Biochemist: The target is MOB kinase activator 2, isoform X1, from Euteleostomi, possibly just one domain of it. The binder is a 77-residue minibinder.

Target sequence: MVALTVLPPGVDQAEWLASNTVAFFKHINLFSSALSEFCTPSTCPTACGPGDTVYVWTDDHGRKLKCSAPLYFDYAMSYIQELLTDEEVFPTKAGKKQLFMLNSCPSTCPNFKPVSFINFFPGSVFPTGFVFLVQKVFLLFFRTLAHIYCSHYRETLALGLHPHLNTLFAHLTLFCQQHSLLDPEDTEPMQDLITALGQQA

Starting design: MSSSSDSEELRAFKRRLNSRLKEALSIAKNKEELEEAAEDLEKIVEEEEKNFPPEGRRKLRSTLLIIQLILAIKANR

Predicted complex (target, then binder):
């Protein structure tokens, strides 16, 4: 697990963050889609995390929107997808040609964009504040998995997806720790679980 | 420190819940015993949470949720 999160020697940090952001989006989007039938406006009228924490969406105008969990996470995944497909934010080695191939993902995997083959050019220019945007994205990844643990773990068990969820969350939280992507205040409600998952190493 | 406003009673109850978690993780022999421990802890919280104001109840439920997740992870590993 640690070897998967540490910046490899000679690799640009922004490129490393970008590649992993895309990889986590792929896995988290697919995982949440598998549970989407259990997360409805009636079962989850608010986007909750541990301790009845309520996640509130902030729109482009700074307005705070209190919404159901499915709506909140749809906003979150749409926001992330827009960032990942914006060449000004996530430049690709092959330019726009590779990005078009990603947007042509087969219908058997709708809204899932496998970006593992994207190569970022050595010397690619990421925007000022790229790390800040990555931090915002990883907070949304964290909240997505936190909600699944708090509200949908029974269904996760019933579908046999719990080993994948546990590995994905352990990987995500270790990556965030390695690169300082999450504030301790946001992870604190889950910290004992994060610690327990880390003891498997 | 983030819980410096917590009553001594709330902190003591949280310590009791965590102590029971550690005991369950140490002595449980199988999945069923871990599931039983999770149910027992929930019953304890249901019975005693009414001794606390709403803020304290929320904090106890958060603690219980995390404890139950840890037990479930162990039970299904």
């Amino acid at each position: 697990m640690v070897a998967l999160t540490v910046l490899p020697p000679g690799v640009d940090q922004a490129e490393w963050l970008a590649s992993n952001t895309v990889a986590f989006f792929k896995h988290i989007n697919l995982f949440s889609s598998a549970l989407s039938e259990f997360c409805t406006p009636s079962t989850c009228p608010t986007a909750c995390g541990p301790g009845d924490t309520v996640y509130v969406w902030t729109d482009d105008h700074g307005r705070k929107l209190k919404c159901s969990a499915p709506l909140y996470f749809d906003y979150a995944m749409s926001y992330i997808q827009e960032l990942l497909t914006d060449e000004e934010v996530f430049p690709t080695k092959a330019g726009k040609k590779q990005l078009f191939m990603l947007n042509s993902c087969p219908s058997t995997c709708p809204n899932f964009k496998p970006v593992s083959f994207i190569n970022f050019f050595p010397g690619s220019v990421f925007p000022t504040g790229f790390v800040f945007l990555v931090q915002k994205v990883f907070l949304l990844f964290f909240r997505t998995l936190a909600h699944i643990y708090c509200s949908h773990y029974r269904e996760t068990l019933a579908l046999g997806l719990h080993p994948h969820l546990n590995t994905l969350f352990a990987h995500l939280t270790l990556f965030c720790q390695q690169h300082s992507l999450l504030d301790p205040e946001d992870t604190e409600p889950m910290q004992d679980l994060i610690t327990a998952l880390g003891q498997q190493a | 420190m983030s819980s410096s406003s917590d009553s001594e009673e709330l902190r003591a109850f949280k310590r009791r819940l965590n102590s029971r978690l550690k005991e369950a993780l140490s002595i449980a022999k199988n999945k069923e015993e871990l599931e039983e421990a999770a149910e027992d802890l929930e019953k304890i919280v249901e019975e005693e949470e009414k001794n606390f104001p709403p803020e304290g109840r929320r904090k106890l439920r958060s603690t219980l949720l995390i404890i139950q997740l840890i037990l479930a992870i162990k039970a299904n590993r």

How does it sit?

Structural biologist: Every structure and outcome here is computed, with no experimental backing. The binder lays its third helix across a mostly helical, largely hydrophobic target surface. Binder L65 rests against target P50 and C150, L69 against Y149, Y153 and L193, and A72 against Y153. Binder I66 and I70 share target D192 and L193, with I66 also reaching M190 and I70 reaching A196. Farther along, binder I73 meets target N166 and L197, while N76 touches L157 and makes a backbone hydrogen bond with H162. This design is our first baseline.

Biochemist: I'm tempted to drop S62G, L65A and I70V as a set. Would I miss a better binder?

Structural biologist: No, predicted binding declines, and the model cannot place the binder reliably. Binder S62 only grazes target P50 and G51, but the other mutations trim side chains that cover target P50, C150 and L193. Lost hydrophobic contact is plausible, though no single mutation can be blamed.

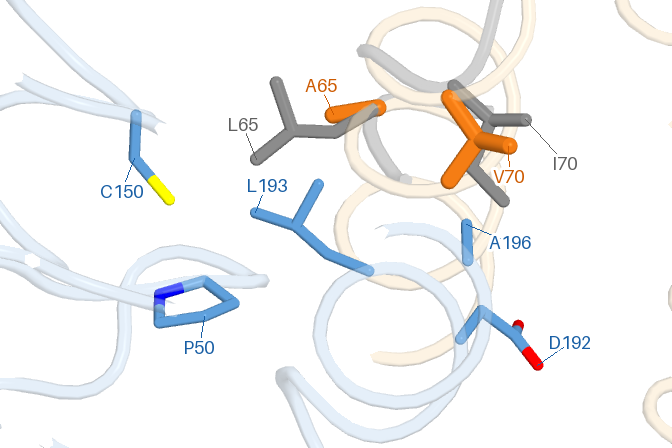
Binder I70V and L65A near target P50, C150, D192, L193 and A196, with old side chains gray, new ones orange and target residues blue. Only one of the repeated predictions is pictured each time, with dashes for its possible hydrogen bonds; the text goes by what most predictions agree on, which may be fewer bonds.

Biochemist: Is the L65V, I66L, A72P version a better binder than the baseline?

Structural biologist: No, it is predicted to be far poorer, with no dependable arrangement. Proline lacks the backbone NH a helix needs, so it may distort the binder opposite target Y153. The accompanying mutations also reshape side chains facing target C150 and M190.

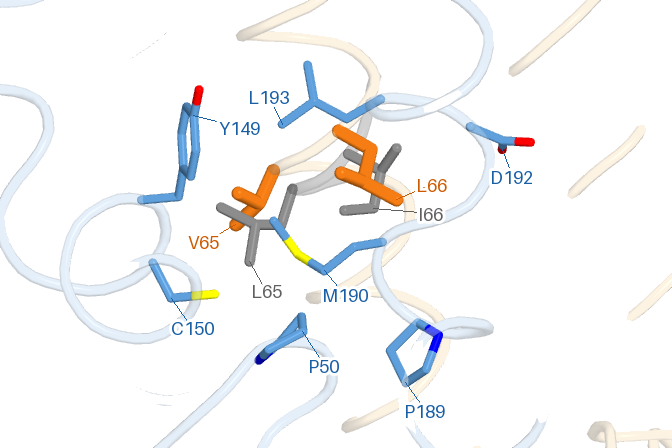
Binder I66L and L65V near target P50, C150, M190, D192 and L193.

Biochemist: Evaluate R58Q, I70V and R77L: better, worse or equivalent?

Structural biologist: Much worse in the prediction, and the binding mode is uncertain. Binder R58 skims target G51 and D52, and R77 skims Q200. Removing both positive charges may matter, as may shortening binder I70 over target L193 and A196.

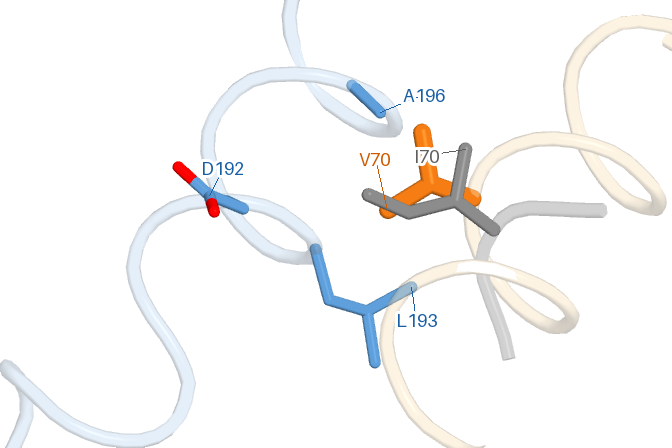
Binder I70V near target D192, L193 and A196.

Biochemist: Do S62A, L69I and A72L reduce binding?

Structural biologist: Yes, they reduce predicted binding. Binder A62 barely reaches target G51, and L72 meets target Y153 as alanine does. Binder I69 keeps target Y149 and L193 but loses Y153. Isoleucine branches closer to the backbone than leucine and may fit less well, although this step doesn't isolate it.

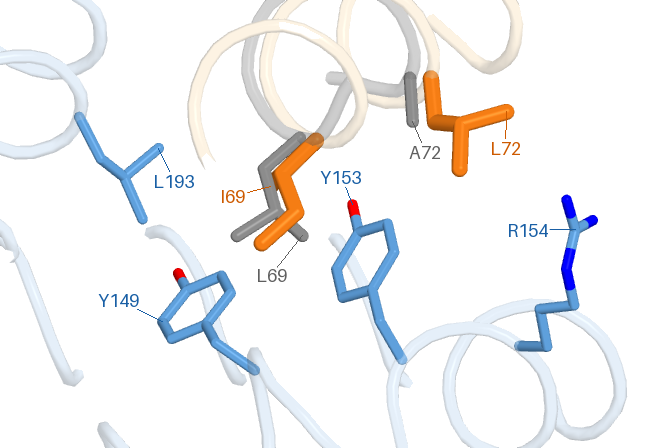
Binder L69I and A72L near target Y149, Y153, R154 and L193.

Biochemist: Do S62T and I70E undermine what the baseline does well?

Structural biologist: Yes, severely, by the prediction, and no reliable complex emerges. Glutamate would put a negative charge beside target D192, where binder I70 also covers the nonpolar L193 and A196. Repulsion and the cost of burying a charge are likely, but the threonine could contribute.

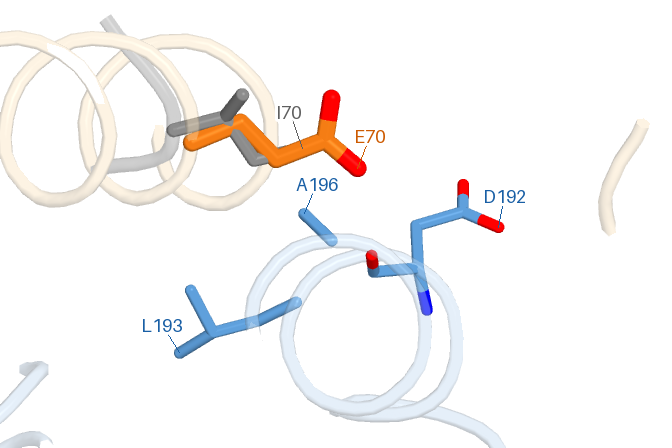
Binder I70E, laid onto the earlier design's pose, near target D192, L193 and A196.

Biochemist: Would leaving out L65I with R77I cost me a better binder?

Structural biologist: No, expected binding falls sharply, and the placement is unclear. Isoleucine keeps binder position 65 hydrophobic but changes its shape against target P50 and C150. At position 77 it removes a polar group near target Q200. Either could be responsible.

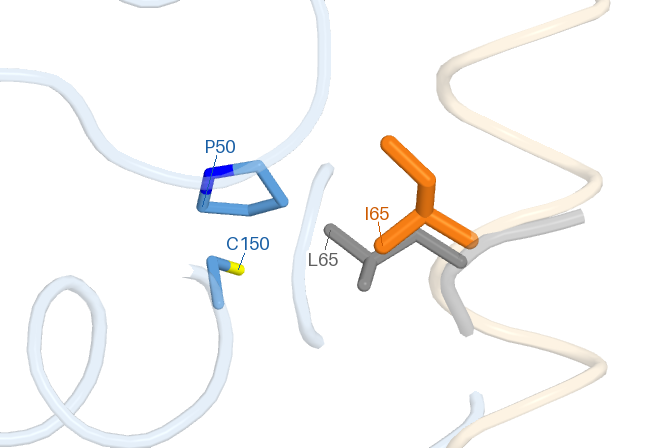
Binder L65I near target P50 and C150.

Biochemist: Does the I70V, I73K version bind better than the baseline?

Structural biologist: No, it is modelled as a much poorer binder, without a trustworthy fit. Lysine brings a charge to where binder I73 meets target N166 and L197, neither of which can neutralize it. I70V again appears in a weaker design, but always with other mutations.

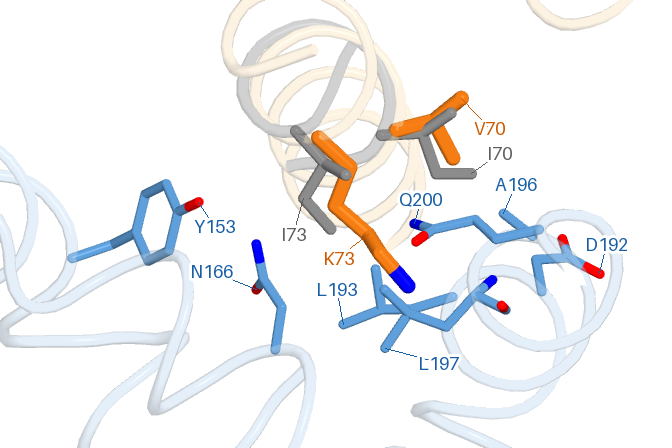
Binder I73K and I70V, laid onto the earlier design's pose, near target N166, D192, L193, A196 and L197.

Biochemist: How do N18R and R77Q rate: better, worse or equivalent?

Structural biologist: Better, as predicted binding goes. Binder N18, on the first helix, has no consistent target contact, whereas arginine reaches target D192 and forms a salt bridge. Binder Q77 turns a glancing contact with target Q200 into a hydrogen bond. These gains seem to outweigh losing the backbone hydrogen bond between binder N76 and target H162. Both mutations enter the baseline.

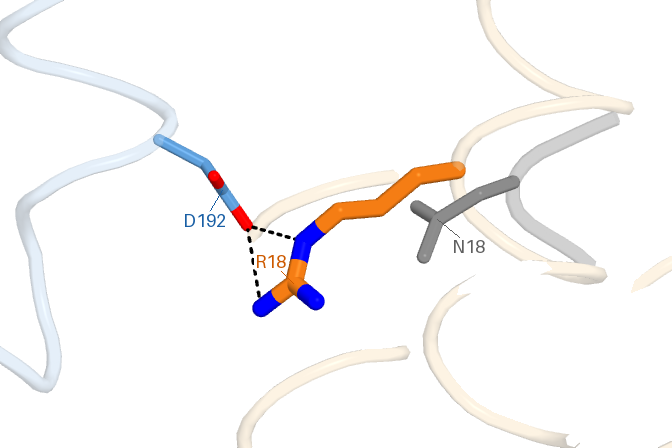
Binder N18R near target D192.

Biochemist: Do R58K and I70F weaken binding?

Structural biologist: Yes, predicted binding drops a long way, and the model finds no convincing placement. Lysine preserves the charge near target G51. Phenylalanine is the larger change, and its ring may not fit where binder I70 lies against target D192, L193 and A196.

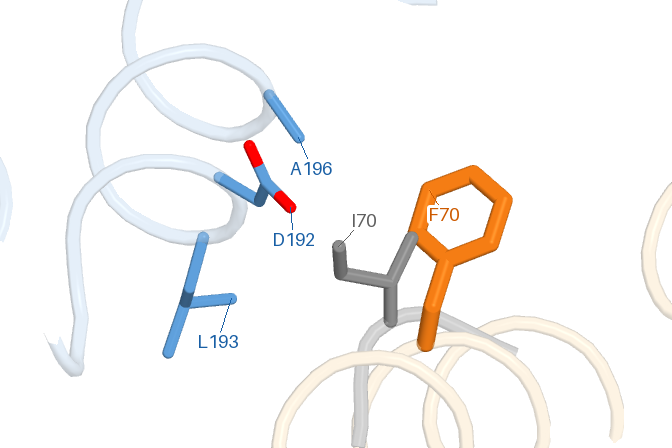
Binder I70F near target D192, L193 and A196.

Biochemist: Do S62D, L65A and Q77H undercut the baseline?

Structural biologist: Yes, heavily, in the prediction, and the complex is poorly defined. Aspartate adds charge near target P50, G51 and P189, alanine likely gives up coverage of target P50 and C150, and histidine replaces the glutamine bonded to target Q200. Their effects can't be separated.

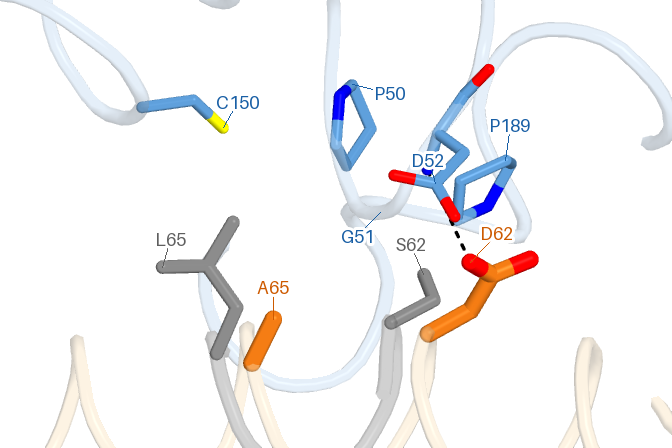
Binder S62D and L65A near target P50, G51, D52, C150 and P189.

Biochemist: If I drop L69I on its own, do I miss a better binder?

Structural biologist: No, computed binding declines. Binder I69 touches target Y149 and Y153 just as L69 does in this baseline, but binder N76 loses target L157. The local contacts don't explain the decline. Perhaps the different branching shifts how the helix sits.

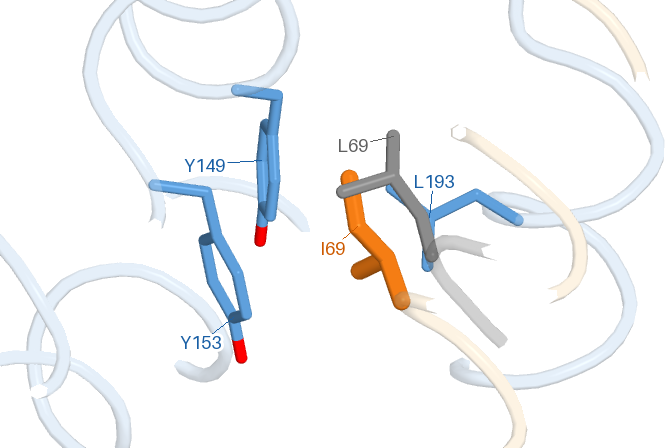
Binder L69I near target Y149, Y153 and L193.

Biochemist: Is L69K with I73F an improvement on the baseline?

Structural biologist: No, it is predicted to bind far more poorly, and its orientation is unresolved. Lysine puts a charge where binder L69 nestles against target Y149 and Y153, while phenylalanine adds bulk against target L197. Either might disrupt the fit.

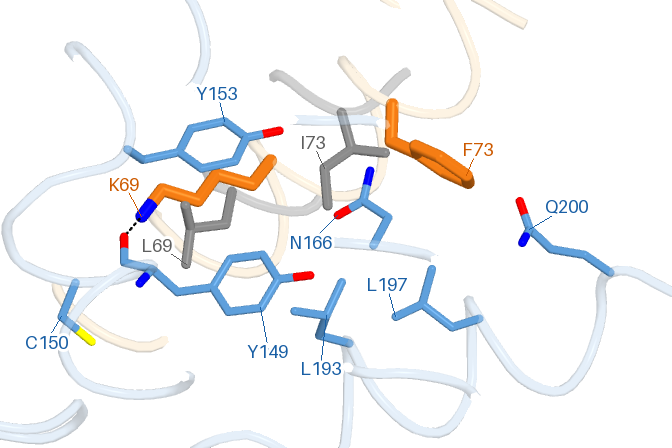
Binder I73F and L69K near target Y149, Y153, N166, L193 and L197.

Biochemist: Evaluate A72M: better, worse or equivalent?

Structural biologist: Equivalent in predicted binding. Binder A72 only brushes target Y153 in this baseline. Methionine makes fuller contact, and binder I73 now reaches that tyrosine too. The position apparently has room, but extra contact brings no clear gain, so alanine stays.

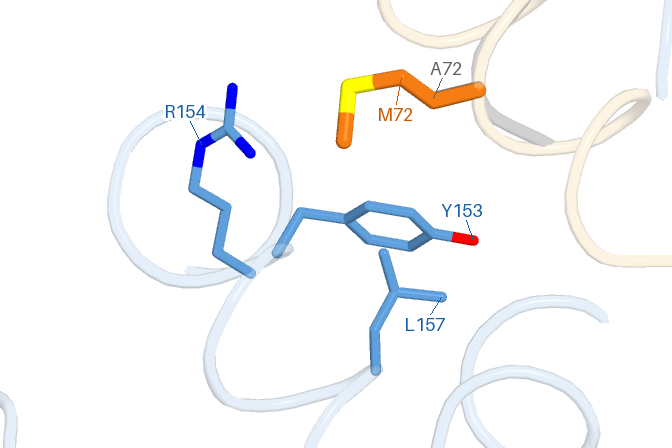
Binder A72M near target Y153, R154 and L157.

Biochemist: Do R18K, R58K and I66T reduce binding?

Structural biologist: Yes, the predicted reduction is large. Binder K18 keeps the salt bridge to target D192 but loses arginine's snug contact, and K58 still just grazes target G51. Binder T66 keeps target D192 and L193 but loses M190. Both T66 and binder S62 gain hydrogen bonds to the backbone of target P189, and binder L69 gains target L193. I infer that these additions don't repay the lost packing.

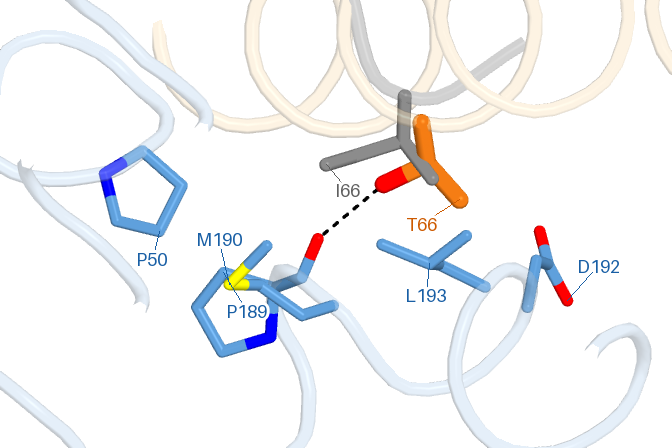
Binder I66T near target P50, P189, M190, D192 and L193.

Biochemist: Do L65Q, I73V and K74R undermine the baseline's strengths?

Structural biologist: No, they build on them, with a large predicted gain. Binder Q65 gives up leucine's contact with target P50, stays against C150, and hydrogen-bonds to the backbones of G51 and C150. Its amide can satisfy polar groups that leucine cannot. Binder V73 only skims its neighbours, including target L197, and position 74 has no consistent target contact before or after. Meanwhile, binder A72 settles against target Y153, and N76 regains its backbone hydrogen bond with target H162, perhaps because valine lets the helix sit closer. The credit is shared, and all three join the baseline.

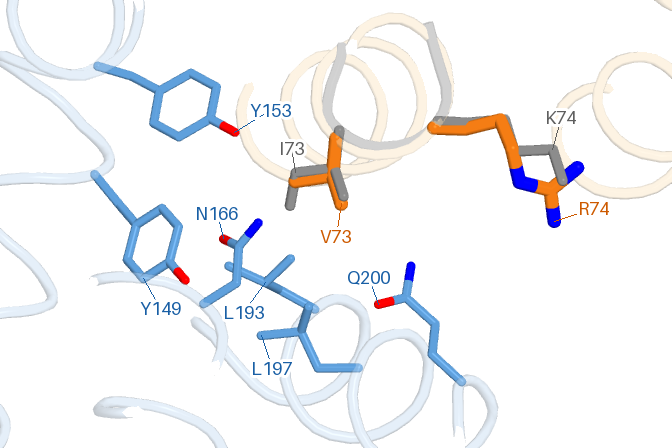
Binder I73V and K74R, with target Y153, N166, L193, L197 and Q200.

Biochemist: I'm tempted to drop S62G alone. Would I miss a better binder?

Structural biologist: Yes, keep it, because it is predicted to bind better. Binder S62 presses against target P50 in this baseline, whereas glycine only brushes P50 and G51. Removing the side chain may ease a tight approach, despite glycine's usual cost to a helix. It joins the baseline. Its earlier poor showing came with L65A and I70V, in a different background.

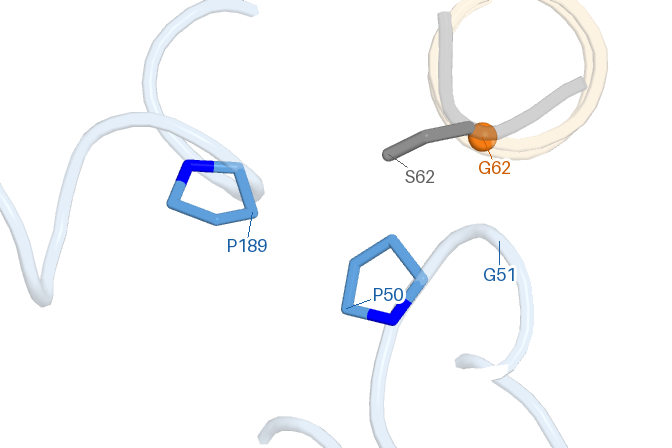
Binder S62G near target P50, G51 and P189.

Biochemist: Is the K14R, R15N version the better binder?

Structural biologist: No, it is on par with the baseline in the prediction. Neither original residue, both on the binder's first helix, touches the target consistently. R14 gains a salt bridge with target E188, while N15 stays out of contact. An exposed salt bridge competes with water and may add little. The baseline stands.

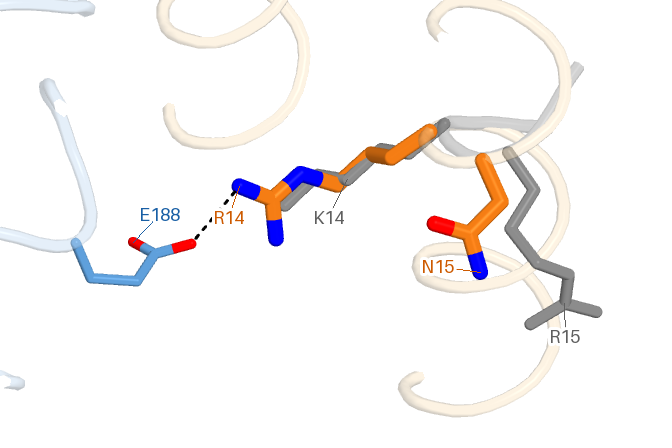
Binder K14R and R15N, with target E188.

Biochemist: Evaluate S2N, R58D and Q65F: better, worse or equivalent?

Structural biologist: Far worse, by the prediction. Binder R58 in this baseline hydrogen-bonds to target T53 and the G51 backbone. Aspartate loses those bonds and sits near the like charge of target D52. Binder F65 still touches target C150 but cannot make glutamine's hydrogen bonds. Binder N2 loses a faint contact with target E188, and I66 loses target P50, D192 and L193, suggesting that the helix shifts. The baseline is unchanged.

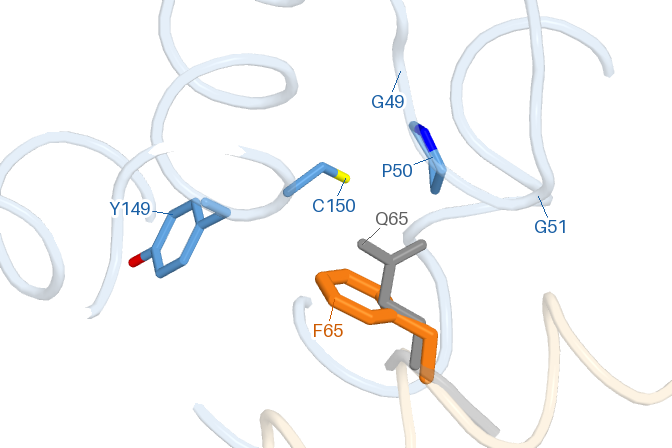
Binder Q65F near target P50, G51, Y149 and C150.

Biochemist: Which design comes out best overall?

Structural biologist: The one carrying N18R, S62G, L65Q, I73V, K74R and R77Q. It is predicted to bind far better than the starting design, with a confidently modelled interface.

Final design: MSSSSDSEELRAFKRRLRSRLKEALSIAKNKEELEEAAEDLEKIVEEEEKNFPPEGRRKLRGTLQIIQLILAVRANQ

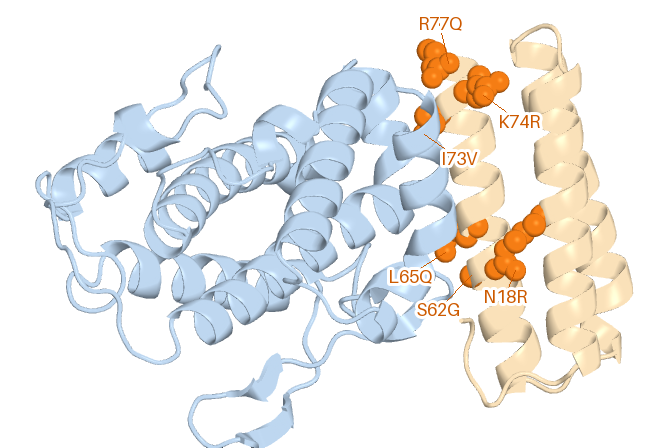
The whole final complex, with the target pale blue, the binder pale orange and side chains that differ from the start as orange spheres.

Biochemist: So what does this target want from a binder?

Structural biologist: The predictions favor a helix with an aliphatic centre: binder I66 and I70 over target M190, D192, L193 and A196, and L69 against Y149 and Y153. Shape matters, since even isoleucine at 69 is predicted to weaken binding. Alanine suffices at binder position 72, valine is accommodated at 73, and glycine is favored at 62, opposite target P50.

Around that centre, they favor well-placed polar groups: binder R18 paired with target D192, R58 with T53 and the G51 backbone, Q65 with the G51 and C150 backbones, N76 with H162 through a backbone hydrogen bond, and Q77 with Q200.

They argue against charge or aromatic bulk in the centre, proline in the binding helix, and acidic residues near target D52 or D192, though those warnings come from combined mutations. An extra contact alone does not ensure better predicted binding.